User: The target is a helix-turn-helix conjugative transposon-like domain-containing protein from Paenibacillaceae.

Target sequence: MNSVSNLLHLAQQGDKEAEAKLIIRYEPVINKYAKRNGTIDADCKQQLTIAFILAVRRFDLSRYK

Starting minibinder: MSIKRKIRRIYRRIKRRLKRFAKILDKLSPDVGLLVVAPIYYLRRIGKQIEKGDERTLETLENLLDFVEDIQEQIEEETGIDLSDDD

Computed backbone of the complex, before any changes:
Amino acid sequence: MNSVSNLLHLAQQGDKEAEAKLIIRYEPVINKYAKRNGTIDADCKQQLTIAFILAVRRFDLSRYK
Amino acid sequence: MSIKRKIRRIYRRIKRRLKRFAKILDKLSPDVGLLVVAPIYYLRRIGKQIEKGDERTLETLENLLDFVEDIQEQIEEETGIDLSDDD
Repeated sequence: MNSVSNLLHLAQQGDKEAEAKLIIRYEPVINKYAKRNGTIDADCKQQLTIAFILAVRRFDLSRYK
Repeated sequence: MSIKRKIRRIYRRIKRRLKRFAKILDKLSPDVGLLVVAPIYYLRRIGKQIEKGDERTLETLENLLDFVEDIQEQIEEETGIDLSDDD
């Protein structure tokens, strides 16, 4: 099962494929808010992506039980 | 209004919204919860850029405010909680 909860659990255990799947899933959102004048700003996209990875790694799943 | 003043005003609006969302994080699906937590880390990463207060930073924060308003709508749909109080 590839739910966001499952992918988060796996990514937090060090599964890099699960982390990549989460990045891919959220990439359209990251791209949308990295755009400047219709063109993706590479530096902004990189910073948003790093911030997303940090969020994945530190997300507190214990609150969902 | 100067660029630096606009940046401070938008920055405070974003932070207030994200703080409110974070208080109800346990009521959000992980899908939406990531959309709250990620911009918090993003603001930390661009802190020095925000202090410079240039026009590129203003554009960045305007885009982030748009994002925050979009996720507020998702939160209100998902939870039924009215978050529309004016900042």

All structures and binding effects here come from computation, not measurement.

The first step is D66K in binder helix 3, where the aspartate only grazes target Y33. Is the predicted effect on affinity enhancing, neutral or detrimental?

Expert: Neutral, so the starting sequence remains the working design. Lysine also just grazes target Y33, probably too peripheral a contact for the charge reversal to matter.

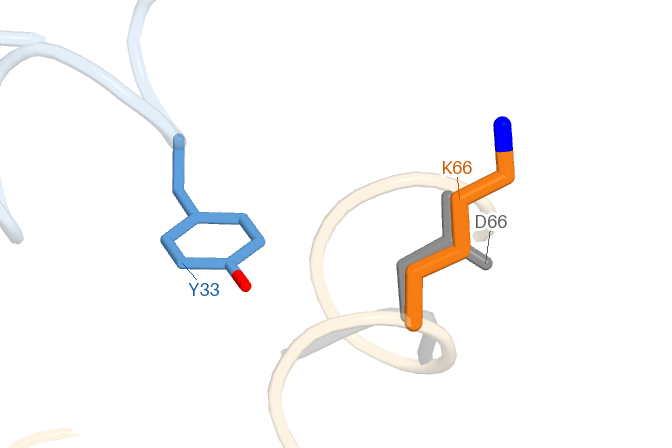
D66K beside target Y33, with the old side chain gray, the new one orange and target residues blue. Here and below, any dashes link polar atoms that lie close in one sampled model; the text counts only contacts that most of the models share.

User: P30, in binder helix 2, rests against target Y64. Does P30I leave predicted binding intact?

Expert: Yes, essentially untouched, and it is not kept. Isoleucine reaches target S5 and F59 as well as Y64, but binder L34 loses target L8, which may offset the gain.

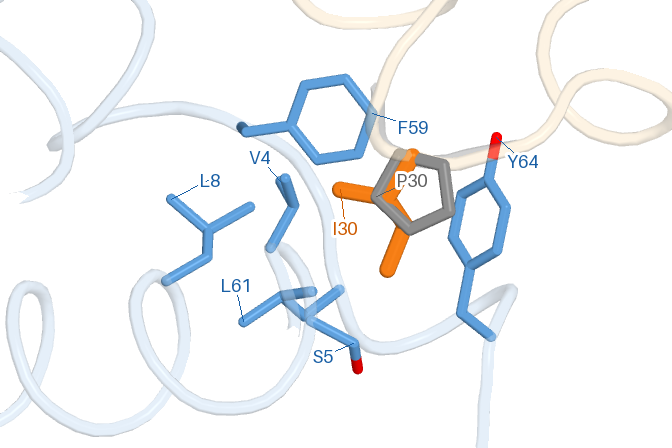
P30I among target V4, S5, L8, F59 and Y64.

User: Binder L25 hydrogen-bonds through backbone to target Y64, which binder P30 also touches. Binder D31 meets target V4, R25 and Y26, and binder N63 hydrogen-bonds to the backbone of target K35. Is predicted binding enhanced by L25W, P30Y, D31Y and N63H together?

Expert: No, greatly diminished, and the set is dropped. No reliable bound arrangement emerges. Several new rings may crowd the interface, but no single substitution can be blamed.

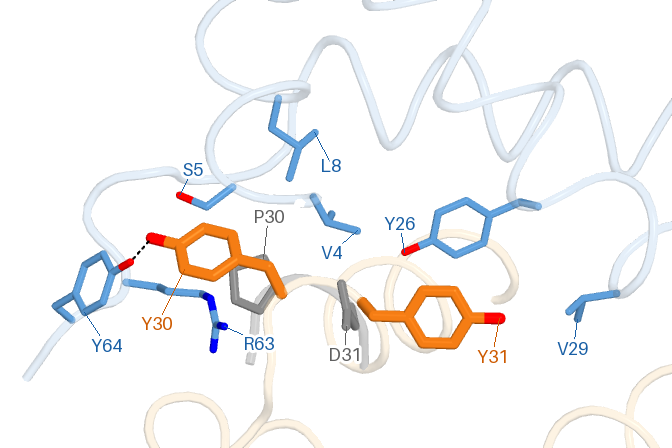
P30Y and D31Y near target V4, L8, Y26 and Y64.

User: E59, in binder helix 3, scarcely reaches target R36. Does E59D confer improved recognition?

Expert: No; predicted recognition is unaffected, and glutamate stays. The shorter aspartate lies against target R36 and forms a salt bridge, but binder T60 loses its hydrogen bond to that arginine, suggesting an even trade.

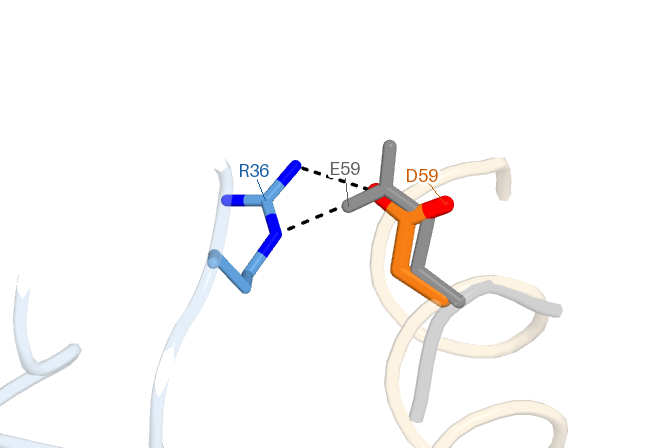
E59D beside target R36.

User: Binder L28 has a backbone hydrogen bond to target Y64, and binder L34 nestles among target L8, Y26, F52, A55, V56 and F59. Binder R45 meets target Q47, I50 and A51, while binder D70 bonds with target K32 and Y33. How would you classify L28I, L34F, R45W and D70L combined?

Expert: Strongly detrimental to predicted affinity, so none is retained. The complex has no dependable structure to inspect. Phenylalanine might overfill the hydrophobic pocket, and leucine cannot replace aspartate's salt bridge and hydrogen bond, but these effects are not separated.

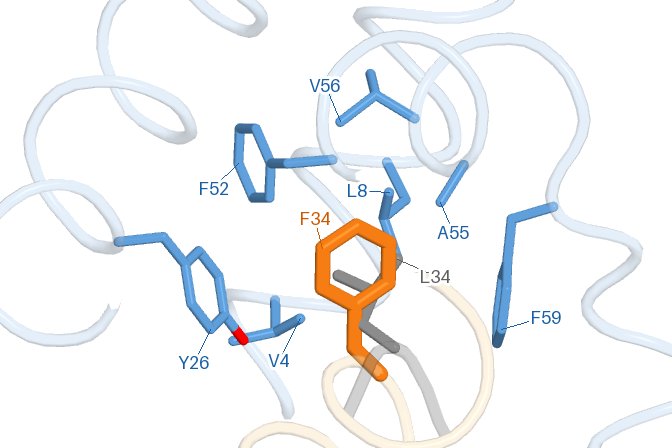
L34F amid target L8, Y26, F52, A55, V56 and F59.

User: F67, in binder helix 3, lies against target V29 and Y33. Does F67M leave binding intact?

Expert: Yes, and it improves predicted binding, so it enters the working design. Methionine keeps target Y33 and trades V29 for F52. Binder L35 replaces binder L34 against target F52, binder D31 gains a hydrogen bond to target Y26, and binder R45 loses target A51. A flexible hydrophobic chain may fit between these aromatics more easily than a rigid ring.

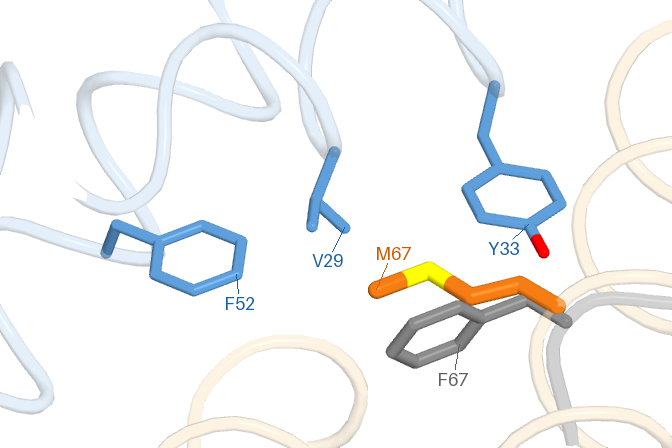
F67M with target V29, Y33 and F52.

User: In binder helix 2, P30 now touches target V4, while binder P39 has no lasting target contact. Is binding enhanced by P30I with P39A?

Expert: Yes, predicted binding is enhanced, and both carry forward. Isoleucine settles against target S5 and Y64, while alanine makes no steady contact. Binder D70 adds packing against target Y33, and binder D31 loses its recent hydrogen bond. Removing a proline from within the helix plausibly steadies it. P30I alone is neutral before F67M, which hints at a role for P39A without isolating it.

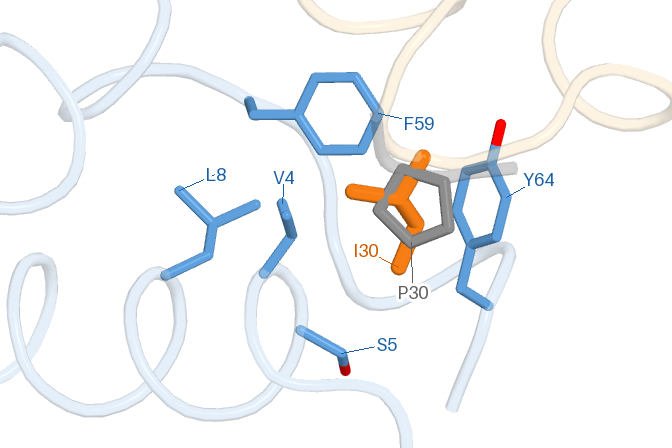
P30I facing target V4, S5, L8, F59 and Y64.

User: Binder D31 touches target V4 and Y26, binder L35 touches target Y26 and F52, and binder Y41 covers target A51, L54, A55 and R58. Binder L65 has no steady target partner. Do D31E, L35E, Y41L and L65D improve recognition?

Expert: No, predicted recognition worsens sharply, and they are discarded. The binder sits differently: its E31 pairs with target R25, its E35 with target K32, and its L41 touches target A51 and F52. Replacing two leucines with charges may disturb both the hydrophobic interface and the binder's fold.

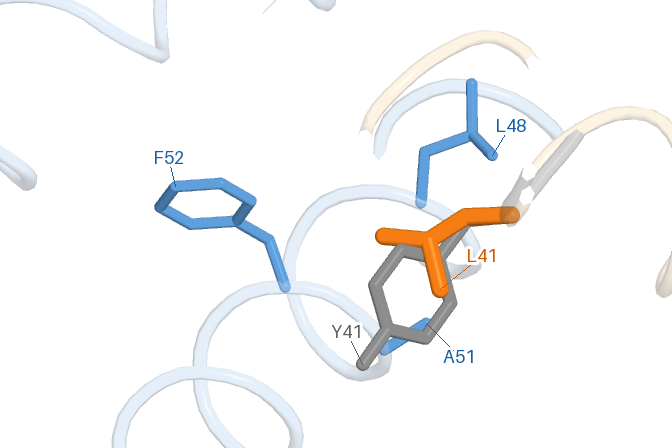
Y41L near target L48, A51 and F52, with the old binder overlaid on the new pose.

User: D26 in binder helix 1 leans on target R63, and Y42 in binder helix 2 on target Q47 and L48. Is D26P with Y42V enhancing, neutral or detrimental?

Expert: Severely detrimental in the prediction, so neither stays. Proline still meets target R63, but valine reaches only target L48. Binder L35 and M67 lose target F52, though binder L34 regains it. Proline and valine are both less suited to helices, so backbone strain may compound the lost reach.

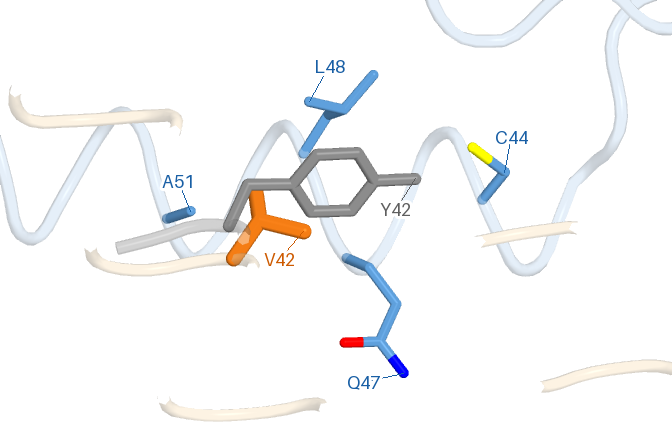
Y42V with target C44, Q47, L48 and A51.

User: Binder E59 now has a salt bridge to target R36. Does E59D leave binding intact in this setting?

Expert: Yes, predicted binding is essentially untouched, and the working design stands. Aspartate adds packing against target R36, but probably just replaces one adequate salt bridge with another.

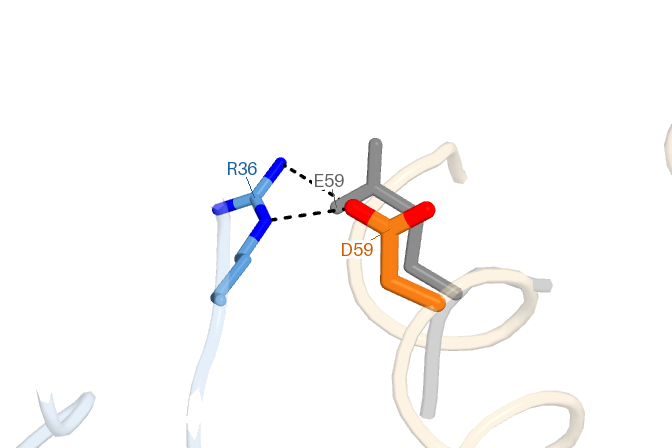
E59D next to target R36.

User: Binder G33 grazes target F59, binder E59 pairs with target R36, binder D66 brushes target Y33, and binder I71 has no steady target contact. Is binding enhanced by G33A, E59D, D66K and I71L together?

Expert: Yes, predicted binding is enhanced, and all four are adopted. The new alanine fits against target F59 and Y64, and binder I30 extends to target V4, L8 and F59, although binder L35 and M67 lose target F52. Binder D59 keeps the salt bridge, while its K66 and L71 contribute little direct contact. G33A is a plausible contributor, since a methyl group adds packing and favors a helix, but it is not tested alone.

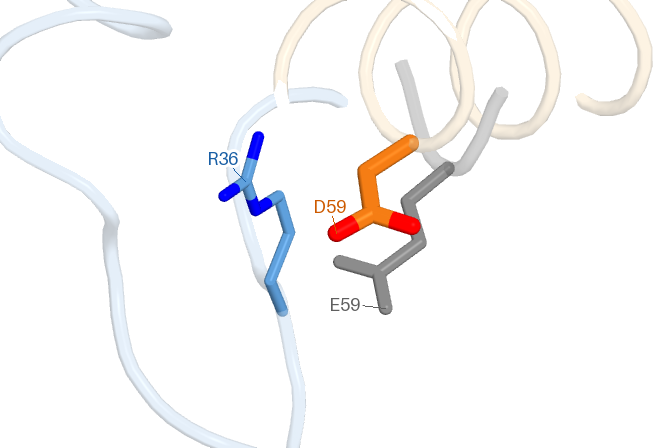
E59D alongside target R36.

User: Y41, in binder helix 2, spans target A51, L54, A55 and R58. Does Y41W confer improved recognition?

Expert: No; modelled recognition is unaffected, and tyrosine stays. Tryptophan covers the same residues, so its larger ring apparently finds nothing extra.

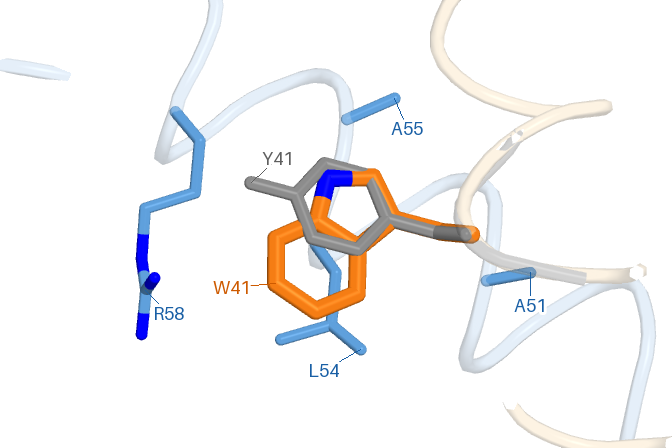
Y41W against target A51, L54, A55 and R58.

User: Binder D26 now skims target R63 and Y64, while binder V37 contacts target A55 and F59. How would you classify D26W with V37W?

Expert: Neutral for predicted affinity, and neither is kept. Binder W26 lies against target R63, but binder W37 retains only target F59, and binder R45 loses target A51. The added bulk seems merely to redistribute contact.

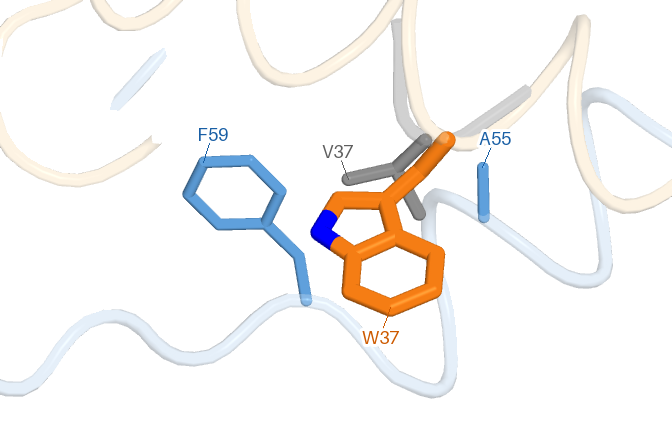
V37W with target A55 and F59.

User: Binder D31 now only brushes target Y26. Binder R45 hydrogen-bonds to target Q47 and lies along I50 and A51. Do D31W and R45L leave binding intact?

Expert: Yes, computed binding is essentially untouched, so the working design holds. Tryptophan gains target V4, R25 and Y26. Leucine touches target Q47 and A51 without the hydrogen bond, and binder L34 loses target L8. Gains and losses may cancel.

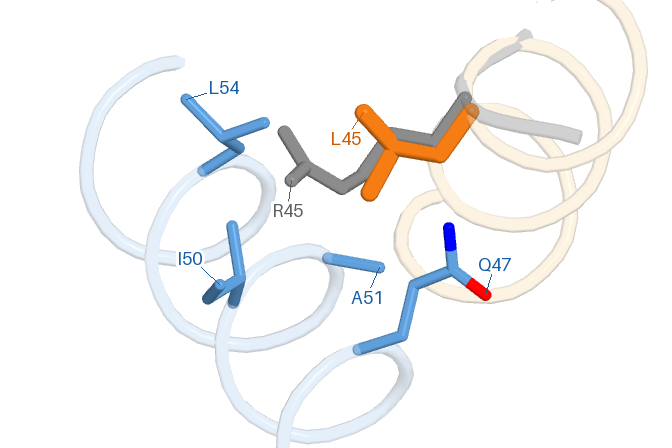
R45L near target Q47, I50, A51 and L54.

User: With binder D31 still brushing target Y26, and binder Y42 against target Q47, L48 and A51, is binding enhanced by D31E plus Y42L?

Expert: No, predicted binding is essentially unaltered, and both are set aside. Glutamate gains target V4 and a backbone hydrogen bond to Y26. Leucine keeps target Q47 and L48, while binder R45 loses its hydrogen bond. Binder position 42 thus seems not to require a ring.

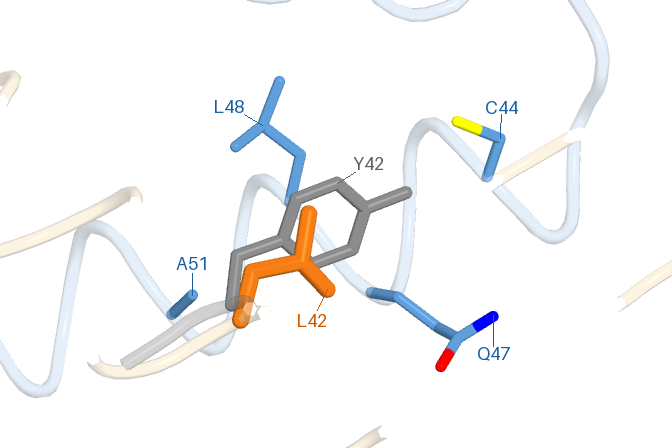
Y42L beside target C44, Q47, L48 and A51.

User: Binder A33 sits against target F59 and Y64, and binder Y41 across target A51, L54, A55 and R58. Do A33V and Y41W improve recognition?

Expert: No, predicted recognition worsens, and the pair is rejected. Both keep their partners, but binder L34 loses target F59 and binder L35 loses target V29. Since Y41W alone is neutral on this design, valine is the likely cause: its branched side chain may wedge the surfaces apart.

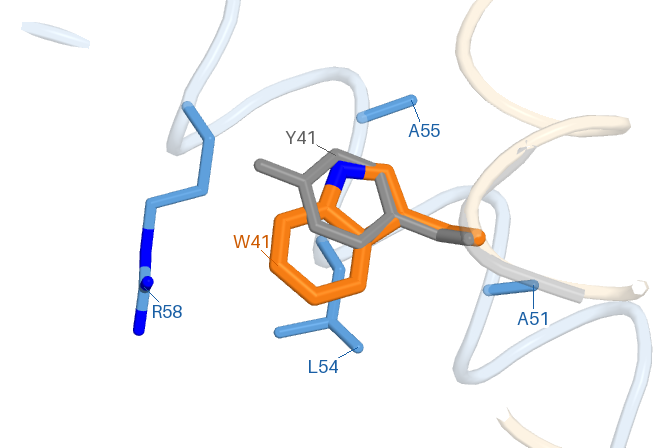
Y41W over target A51, L54, A55 and R58.

User: Binder loop residue L28 has a backbone hydrogen bond to target Y64. Is L28A enhancing, neutral or detrimental?

Expert: Neutral, as predicted affinity hardly moves, and leucine remains. Alanine keeps the bond, presumably because it does not depend on the side chain.

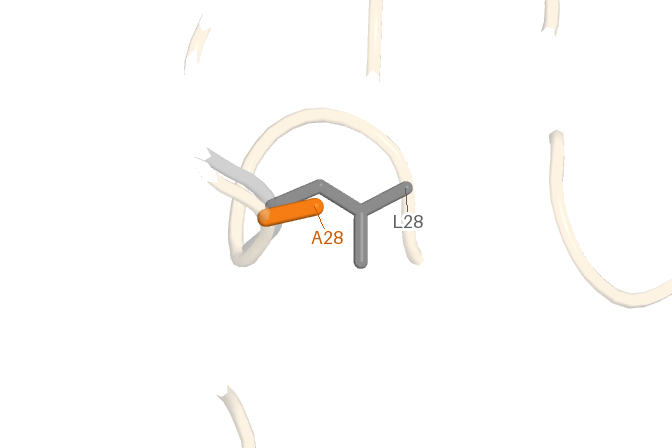
L28A, with no target residue near enough to draw.

User: Binder A33 meets target F59 and Y64, and binder L34 fills the pocket of target L8, Y26, F52, A55, V56 and F59. Binder Y42 and R45 together cover target Q47, L48, I50 and A51. Do A33F, L34V, Y42H and R45L leave binding intact?

Expert: No, they greatly impair predicted binding and are dropped. Phenylalanine, histidine and leucine keep the old neighbors, minus arginine's hydrogen bond, but valine loses target A55, V56 and F59. Binder L25 loses its bond to target Y64, and binder I30 loses target S5 and F59. An underfilled pocket beside an oversized residue could explain this.

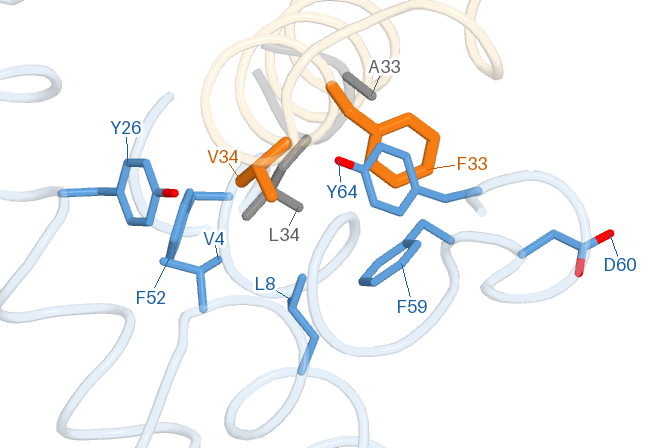
L34V and A33F among target L8, Y26, F52, F59 and Y64.

User: Binder L28 bonds to target Y64, and binder I30 touches target V4, S5, L8, F59 and Y64. Binder R56 pairs with target D41 near the like-charged R36, and binder N63 skims target Y33, K35 and R36. Is binding enhanced by L28I, I30L, R56Y and N63Y?

Expert: No, it is predicted to be essentially unaltered, so none is adopted. Binder I28 and L30 preserve the old contacts. Binder Y56 hydrogen-bonds to target D41 and D43, and binder Y63 rests on target R36. Relieving repulsion may be offset by losing the salt bridge and some packing elsewhere.

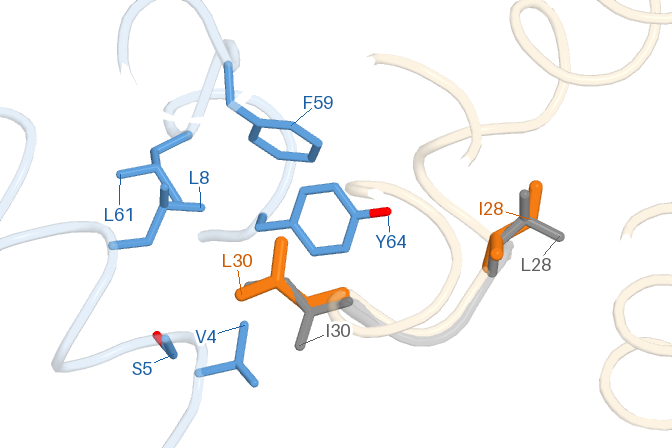
I30L and L28I near target V4, S5, L8, F59 and Y64.

User: Which design is best overall, and what does this target want?

Expert: The working design carrying P30I, G33A, P39A, E59D, D66K, F67M and I71L is predicted to bind far better than the start, with a confidently modelled interface.

Final sequence: MSIKRKIRRIYRRIKRRLKRFAKILDKLSIDVALLVVAAIYYLRRIGKQIEKGDERTLDTLENLLKMVEDLQEQIEEETGIDLSDDD

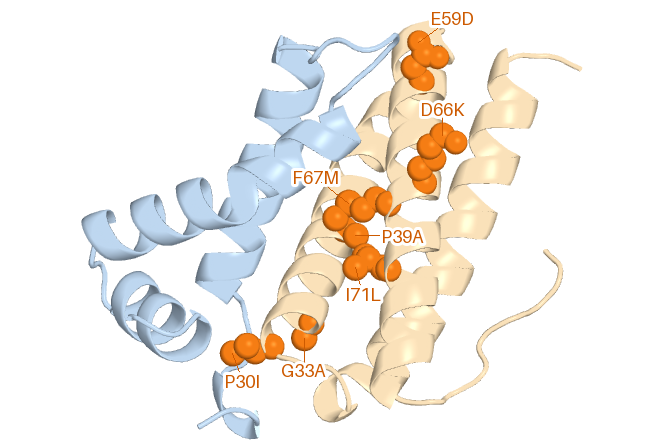
The final complex, with the target pale blue, the binder pale orange and side chains that differ from the start as orange spheres.

The predictions favor a hydrophobic face on binder helix 2, with helix-friendly residues such as alanine at 39. Position 30 suits isoleucine or leucine against target L8, F59 and Y64, and position 33 suits a small alanine. Binder L34 fills the central pocket, flanked by its L35, V37 and A38. Tyrosine or tryptophan at 41 covers target A51, L54, A55 and R58, while tyrosine or leucine at 42 reaches target Q47 and L48.

On binder helix 3, they favor methionine at 67 against target Y33, and the best design retains acids at 59 and 70 facing target R36 and K32. Binder position 28 works through its backbone and tolerates other side chains.

They disfavor enlarging binder A33, and extra aromatic bulk brings no net gain. Resizing binder L34, putting charges at its L35 and L65, and pairing D26P with Y42V also look risky, though that evidence comes only from combined substitutions.